# Fitting a helical minibinder to PhnB

A phenylalanine sits beside a tryptophan on a loop of the target, the PhnB protein from Alphaproteobacteria, and two helices of a 79-residue minibinder gather around its ring. All structures and changes in binding described here are predictions, not measurements.

Target sequence: MTDITQAQADPQTIKGVIPYLDMGGKALEAAAFYEKAFDAKMVGHVPGQSAGRVAHCQIEINGGTLMMTDHRDVPAEREGFHLQIVAADAQARWDRAVEAGCEVVMPFEIQFWGDRWGLIRDPFGVQWAFNEAAACGE

Starting binder: SAENERRIAEAVAAKDALIEAVRADASEAELRRLMQRVKRAFRRVKGKTLLKWMFQGNLVGEFARFPELREVYRELNRE

Backbone model:
Amino acid sequence: MTDITQAQADPQTIKGVIPYLDMGGKALEAAAFYEKAFDAKMVGHVPGQSAGRVAHCQIEINGGTLMMTDHRDVPAEREGFHLQIVAADAQARWDRAVEAGCEVVMPFEIQFWGDRWGLIRDPFGVQWAFNEAAACGE
Amino acid sequence: SAENERRIAEAVAAKDALIEAVRADASEAELRRLMQRVKRAFRRVKGKTLLKWMFQGNLVGEFARFPELREVYRELNRE
């Protein structure tokens, strides 16, 4: 039976390009950290066979979706990408993330191109850029 | 327009030249000169949004990869 609530949530909530990360056994730990650091909300969770491991989970951050799994014991290599948070209140979000334990890679400050921008690395090796390019303009 | 396309091409060339100089351990004076080239090229471009994304992803990202270069970038940025 197709649940109308379940069907409506899936198609309308999950659109666009969605990162799917192998967390190497730390997906639940990461989800809890992202709730603290980014005000993330858990929106779906499928437990793995071992306690504390996750077959699949989904969180929302800043209106986007991030998916994680502990399916494989893959080393946490985060080469070749970073994720971005673009928000009018980027300073407050930056401060929260740093207080939660993210490492500052490039400080959040005005760049030569006019926008406030910074880069952090979270405890799981994922890098996040913060950009104050407001939703309502410059 | 063809003029703006040339301006964009110069912004890309300026960014690439600075990255090359960083990788070649160029003097601080040379890095400063090349950063000014980047800033001048950026000011001349009409429609700056894509270049802003390029700078954070390409240029700043390259400096950020190496801890010893992060403060160098900050100094160049402030000028």

That phenylalanine is target F112, met by binder M35, V38 and K39 from helix 2 and F55 and L59 from helix 3. Helix 3 also covers target W113 and W117, while helix 4 follows the target from V105 to F112. Every substitution below is in the binder and is made on the incumbent, the best design so far.

## Trial 1

V38I+V60Y+R70W+N77S spans three helices. V38 touches target F112, V60 meets M106, W113 and W117, R70 lies against V105 and M106, and N77 hydrogen-bonds to the target backbone. The variant is a far poorer predicted binder and cannot be placed reliably. Crowding at 60 or lost backbone bonds could be responsible.

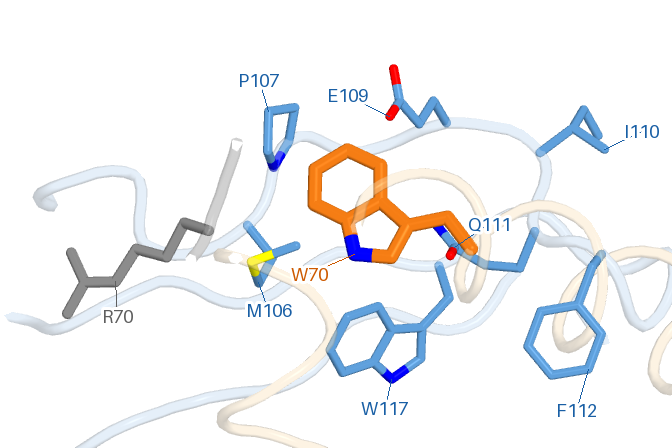
R70W near target M106 and P107, with the old side chain gray, the new one orange and target residues blue. These views use one predicted model apiece and draw its polar contacts as dashes; the text goes by what most predictions agree on, which may be fewer bonds.

## Trial 2

In M35Y+K39Y+Q56H+N77F, the first two original residues flank target F112, Q56 hydrogen-bonds to W117, and N77 to the backbone of I110 and F112. This gives a much poorer predicted binder, with no dependable pose. Phenylalanine cannot reproduce the amide's hydrogen bonds, though any of the substitutions may contribute.

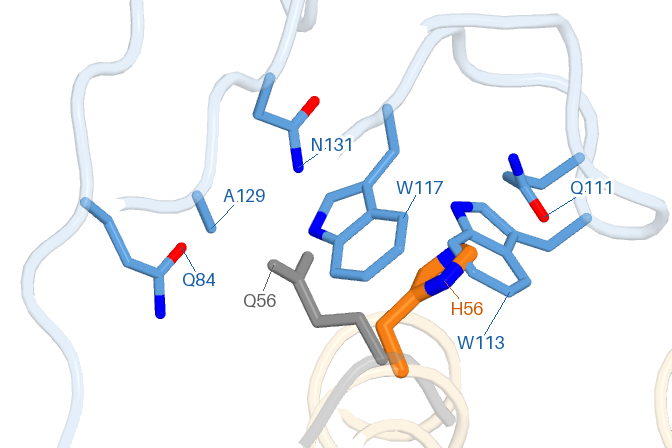
Q56H among target Q84, W113, W117 and N131.

## Trial 3

W53R+Y73S replaces two aromatics: W53 rests on target Q84, V86 and N131, while Y73 touches M106 and hydrogen-bonds to Q111. The result is a far poorer predicted binder. Its placement is uncertain, so lost aromatic packing is only a plausible explanation.

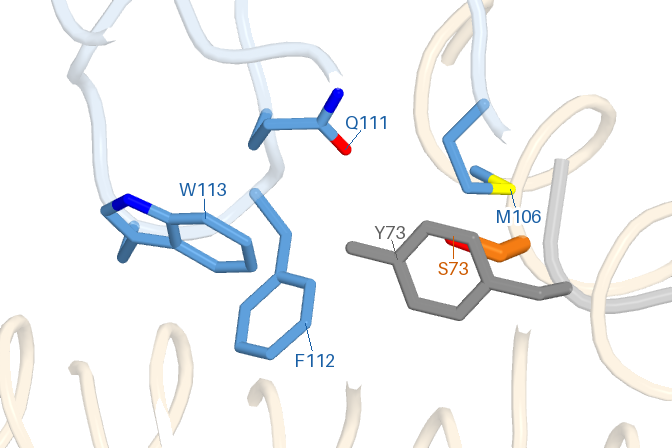
Y73S beside target M106 and Q111.

## Trial 4

A17E+G57L changes positions in helices 1 and 3, neither in steady contact with the target. The pair makes a better predicted binder and becomes the incumbent. E17 stays out of the interface, but L57 now reaches target H82. The leucine probably supplies the gain, adding packing where glycine has no side chain and perhaps steadying the helix.

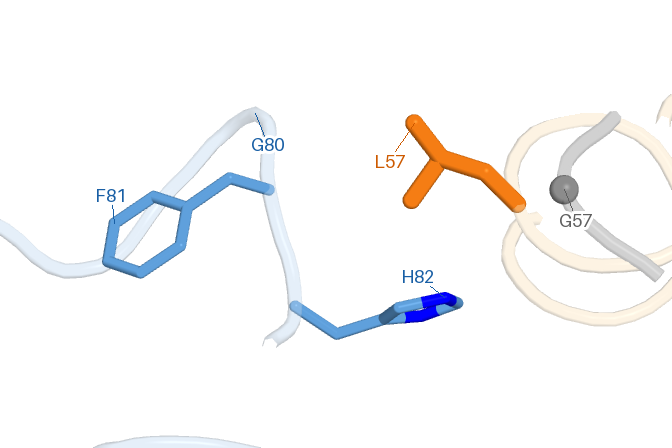
G57L beside target G80, F81 and H82.

## Trial 5

K52L+W53L+N77I+R78H alters the lysine paired with target D115, the tryptophan on N131, the backbone-bonding asparagine and an arginine grazing E109. A far poorer predicted binder results, without a trustworthy pose. Aliphatic side chains at 52 and 77 can form neither the salt bridge nor the hydrogen bonds, a likely cost.

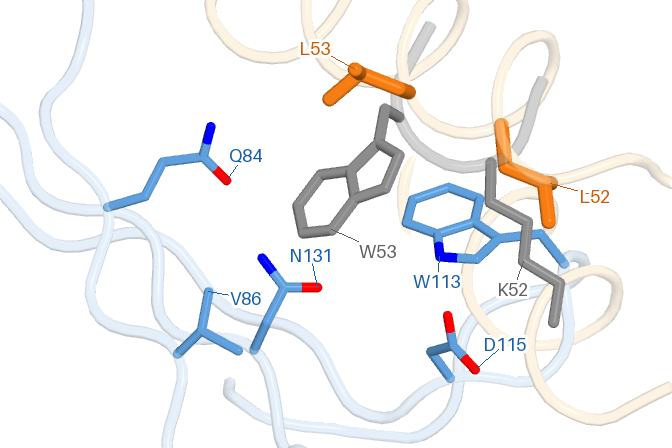
W53L and K52L near target Q84, W113, D115 and N131.

## Trial 6

Before Q56R+L57S+V60L+R78H, Q56 hydrogen-bonds to target W117 and N131, L57 touches H82, V60 meets M106 and both tryptophans, and R78 grazes E109. The variant is a poorer predicted binder. R56 gains a salt bridge to target D115 and H78 a hydrogen bond to E109, but the W117 bond disappears, S57 only brushes H82, and L60 leaves M106. Those losses apparently outweigh the new polar contacts.

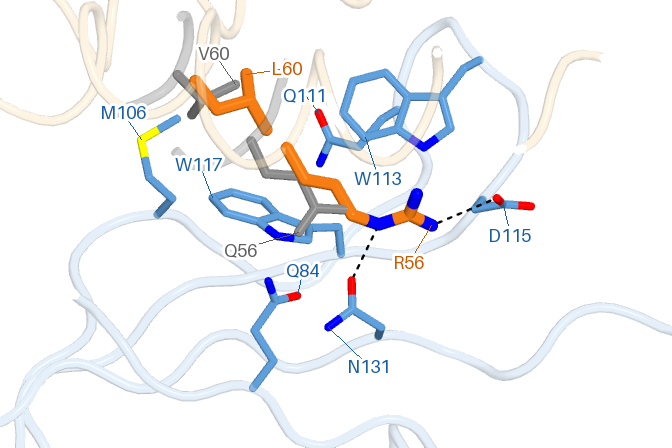
Q56R and V60L with target M106, W113, D115 and W117.

## Trial 7

L69K+R74N+N77Q lies wholly in helix 4. L69 has no steady partner, R74 touches target P107 and pairs with E109, and N77 holds the backbone of I110 and F112. This is a better predicted binder, and all three substitutions carry forward. N74 keeps the P107 contact, Q77 retains the backbone bonds while adding one to E109, and binder R78 takes over the salt bridge. That rearrangement may explain the gain, although K69, off the interface, could help indirectly.

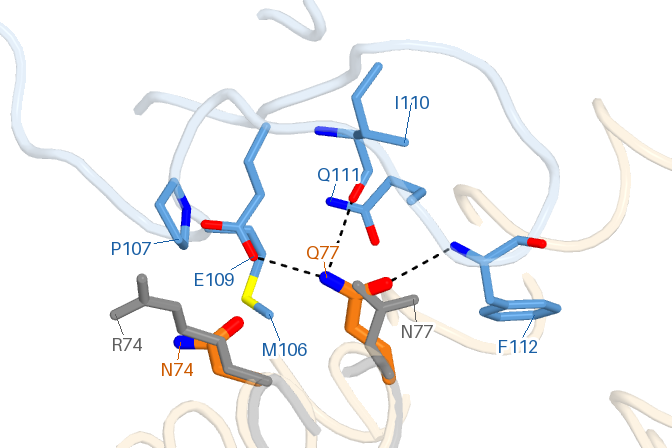
N77Q and R74N along target P107, E109, I110 and F112.

## Trial 8

Q56W+Y73S replaces the hydrogen-bond partners of target W117 and Q111. Against the new incumbent, it is a much poorer predicted binder. No reliable complex emerges, but tryptophan may be too bulky at 56, and serine too short at 73 to reach target M106.

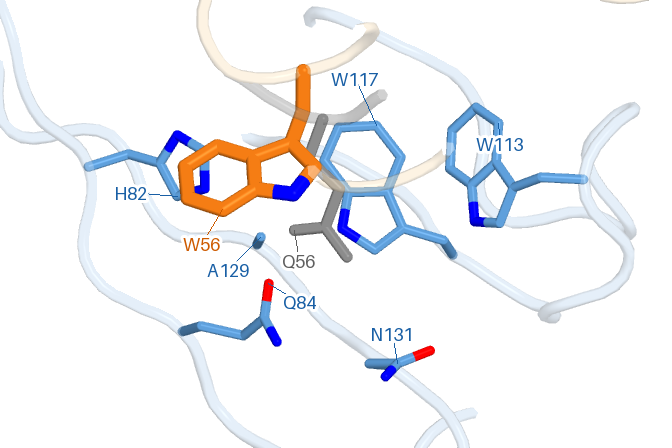
Q56W among target Q84, W113, W117 and N131.

## Trial 9

V60Y+R70M+Q77R changes the valine on target M106, W113 and W117, an arginine now paired with E103, and the glutamine bonded to the target backbone. The design is a far poorer predicted binder, with its position unresolved. It shares V60Y with trial 1, suggesting limited room there without isolating the cause.

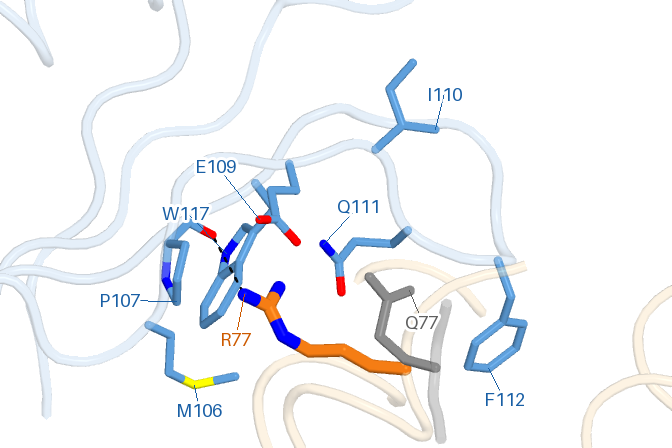
Q77R near target E109, I110, Q111 and F112.

## Trial 10

V60W+A64W enlarges two small helix 3 residues that both touch target M106. It yields a much poorer predicted binder. W64 reaches target M106 and W117, but W60 trades the valine's partners for Q127. Binder L57 also loses H82, and R70 loses E103, as though the added bulk displaces the binder.

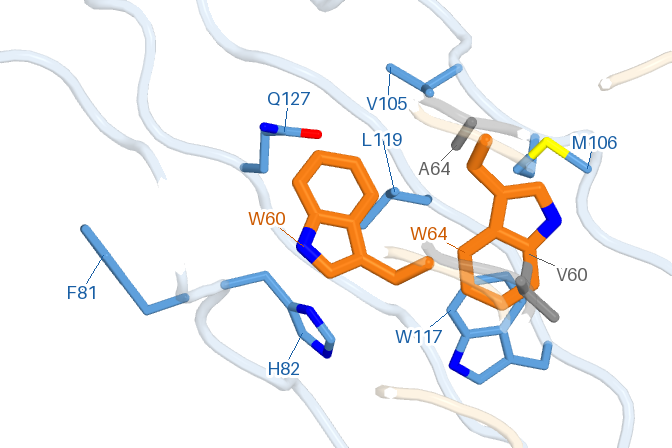
V60W and A64W with target M106, W117 and Q127.

## Trial 11

In L51V+K52R+F66R+Q77N, L51 and F66 lack steady target contacts, K52 touches target W113 and pairs with D115, and Q77 bonds to E109 and the backbone. The combination is a better predicted binder and takes over as incumbent. R52 keeps the salt bridge and extends to target C136, while N77 keeps the backbone bonds but releases E109. Binder L57 gains target F81, and Q56 bonds to Q84 as W53 leaves it. The gain may reflect this broader adjustment, or indirect effects of V51 and R66, which remain off the interface.

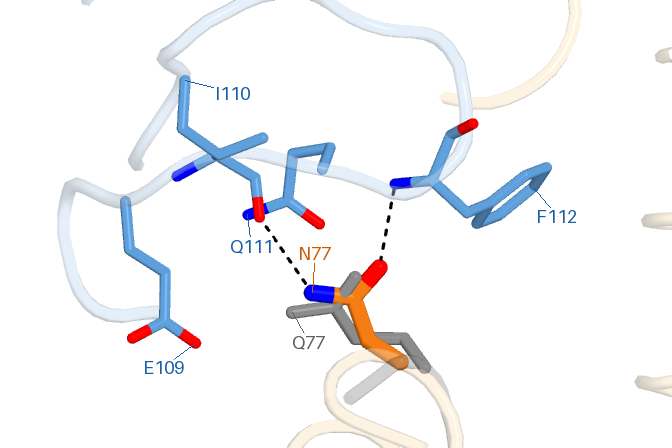
Q77N beside target E109, I110, Q111 and F112.

## Trial 12

G47N+R52K+L57P changes a loop glycine outside the interface, the arginine paired with target D115, and the leucine on F81 and H82. The outcome is a far poorer predicted binder. K52 preserves the salt bridge, but P57 scarcely reaches H82. Proline is the likeliest cause, since it sacrifices packing and tends to disrupt helices.

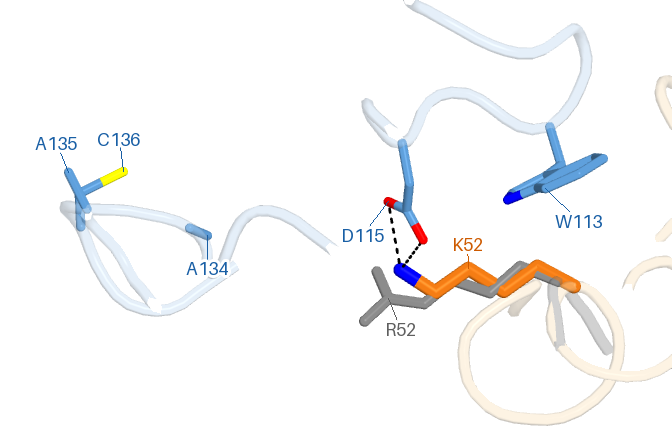
R52K near target W113, D115 and C136.

## Trial 13

R52K+L57G+N74R restores three starting residues where R52 meets target D115 and C136, L57 covers F81 and H82, and N74 touches P107. The reversion is a much poorer predicted binder. R74 reclaims target E109 at the expense of binder R78, K52 still pairs with D115, and G57 only skims H82. Losing the leucine again looks costly.

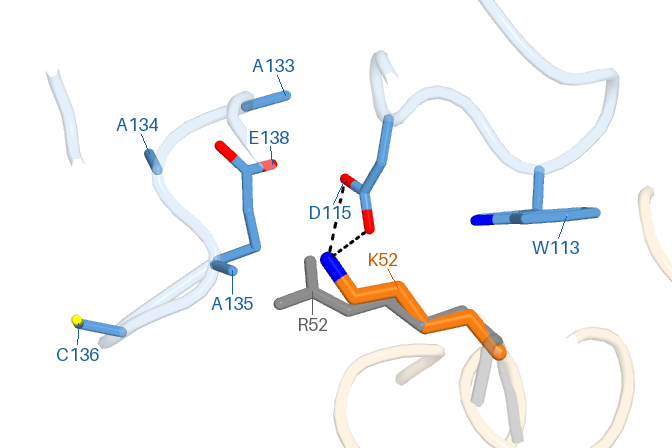
R52K with target W113, D115, C136 and E138.

## Trial 14

G47D+R52K changes just the noncontacting loop glycine and the arginine on target W113, D115 and C136. Predicted binding is essentially unchanged, and the incumbent stays. K52 loses C136 but retains the other partners, while D47 finds none. Lysine thus seems adequate, which points toward position 57 in the previous two trials.

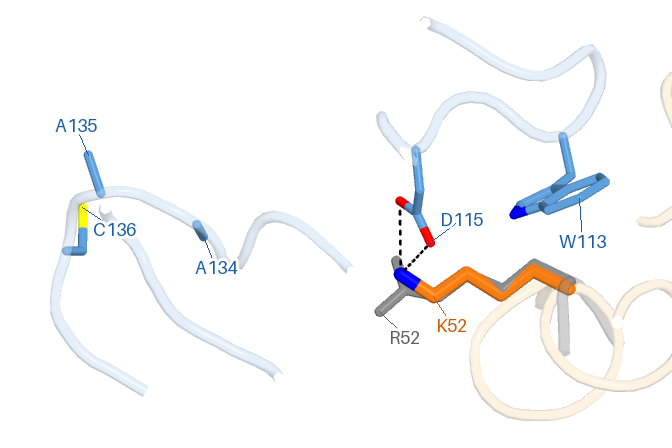
R52K alongside target W113, D115 and C136.

## Trial 15

R52V+Y73F+N74D alters the partner of target D115, the tyrosine bonded to Q111, and the asparagine on P107. The variant is a far poorer predicted binder and has no convincing pose. Possible reasons include losing the positive charge at 52, removing the hydroxyl at 73, and placing an acid near target E109.

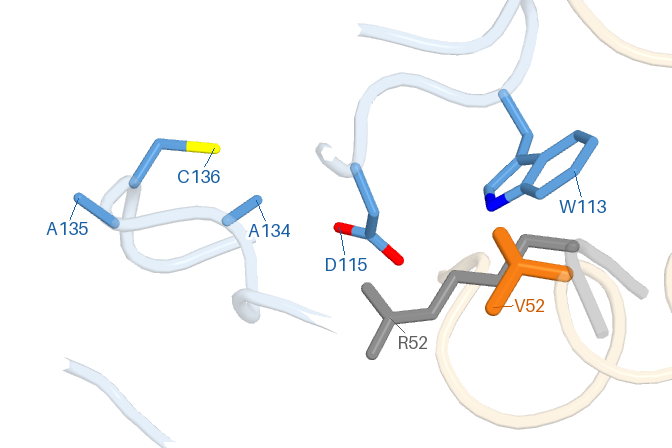
R52V near target W113 and D115.

## Trial 16

R52I+Y73R replaces the arginine paired with target D115 and the tyrosine against M106 and Q111. This too makes a much poorer predicted binder. Its placement is unreliable, but the result fits a preference for a cation at 52, tyrosine at 73, or both.

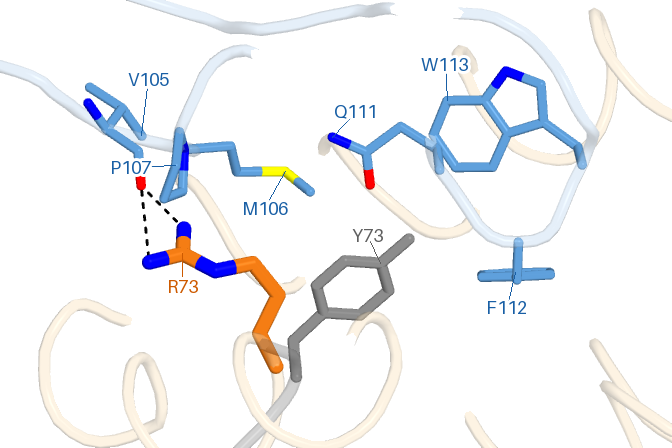
Y73R beside target M106, Q111 and F112.

## What the target wants

The best design is that of trial 11, a far better predicted binder than the start, with a confidently modelled interface. It carries A17E+L51V+K52R+G57L+F66R+L69K+R74N, with position 77 back at asparagine.

Final binder: SAENERRIAEAVAAKDELIEAVRADASEAELRRLMQRVKRAFRRVKGKTLVRWMFQLNLVGEFARRPEKREVYNELNRE

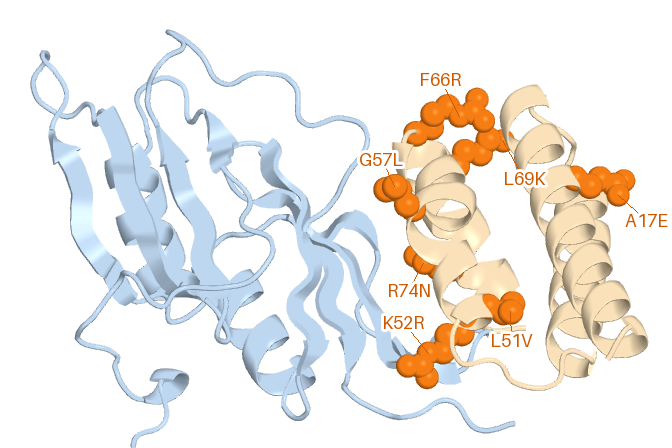
The final complex, with the target pale blue, the binder pale orange and side chains that differ from the start as orange spheres.

The predictions favor a largely nonpolar cradle for target F112 and W113, built from binder M35, V38, K39, F42, F55 and L59. Along helix 3, they favor arginine or lysine at 52 for target D115, tryptophan at 53 against N131, and glutamine at 56 bonding to Q84, W117 and N131. Leucine suits position 57, covering target F81 and H82, while compact side chains suit 60 and 64 beside M106.

On helix 4, they favor tyrosine at 73 for target M106 and Q111, and asparagine or glutamine at 77 for the backbone of I110 and F112. Binder R70 and R78 complement target E103 and E109.

The predictions argue against large aromatics at 60, glycine, serine or proline at 57, uncharged residues at 52, and giving up Q56, Y73 or the amide at 77. Because substitutions always come in groups here, each of these preferences remains an inference.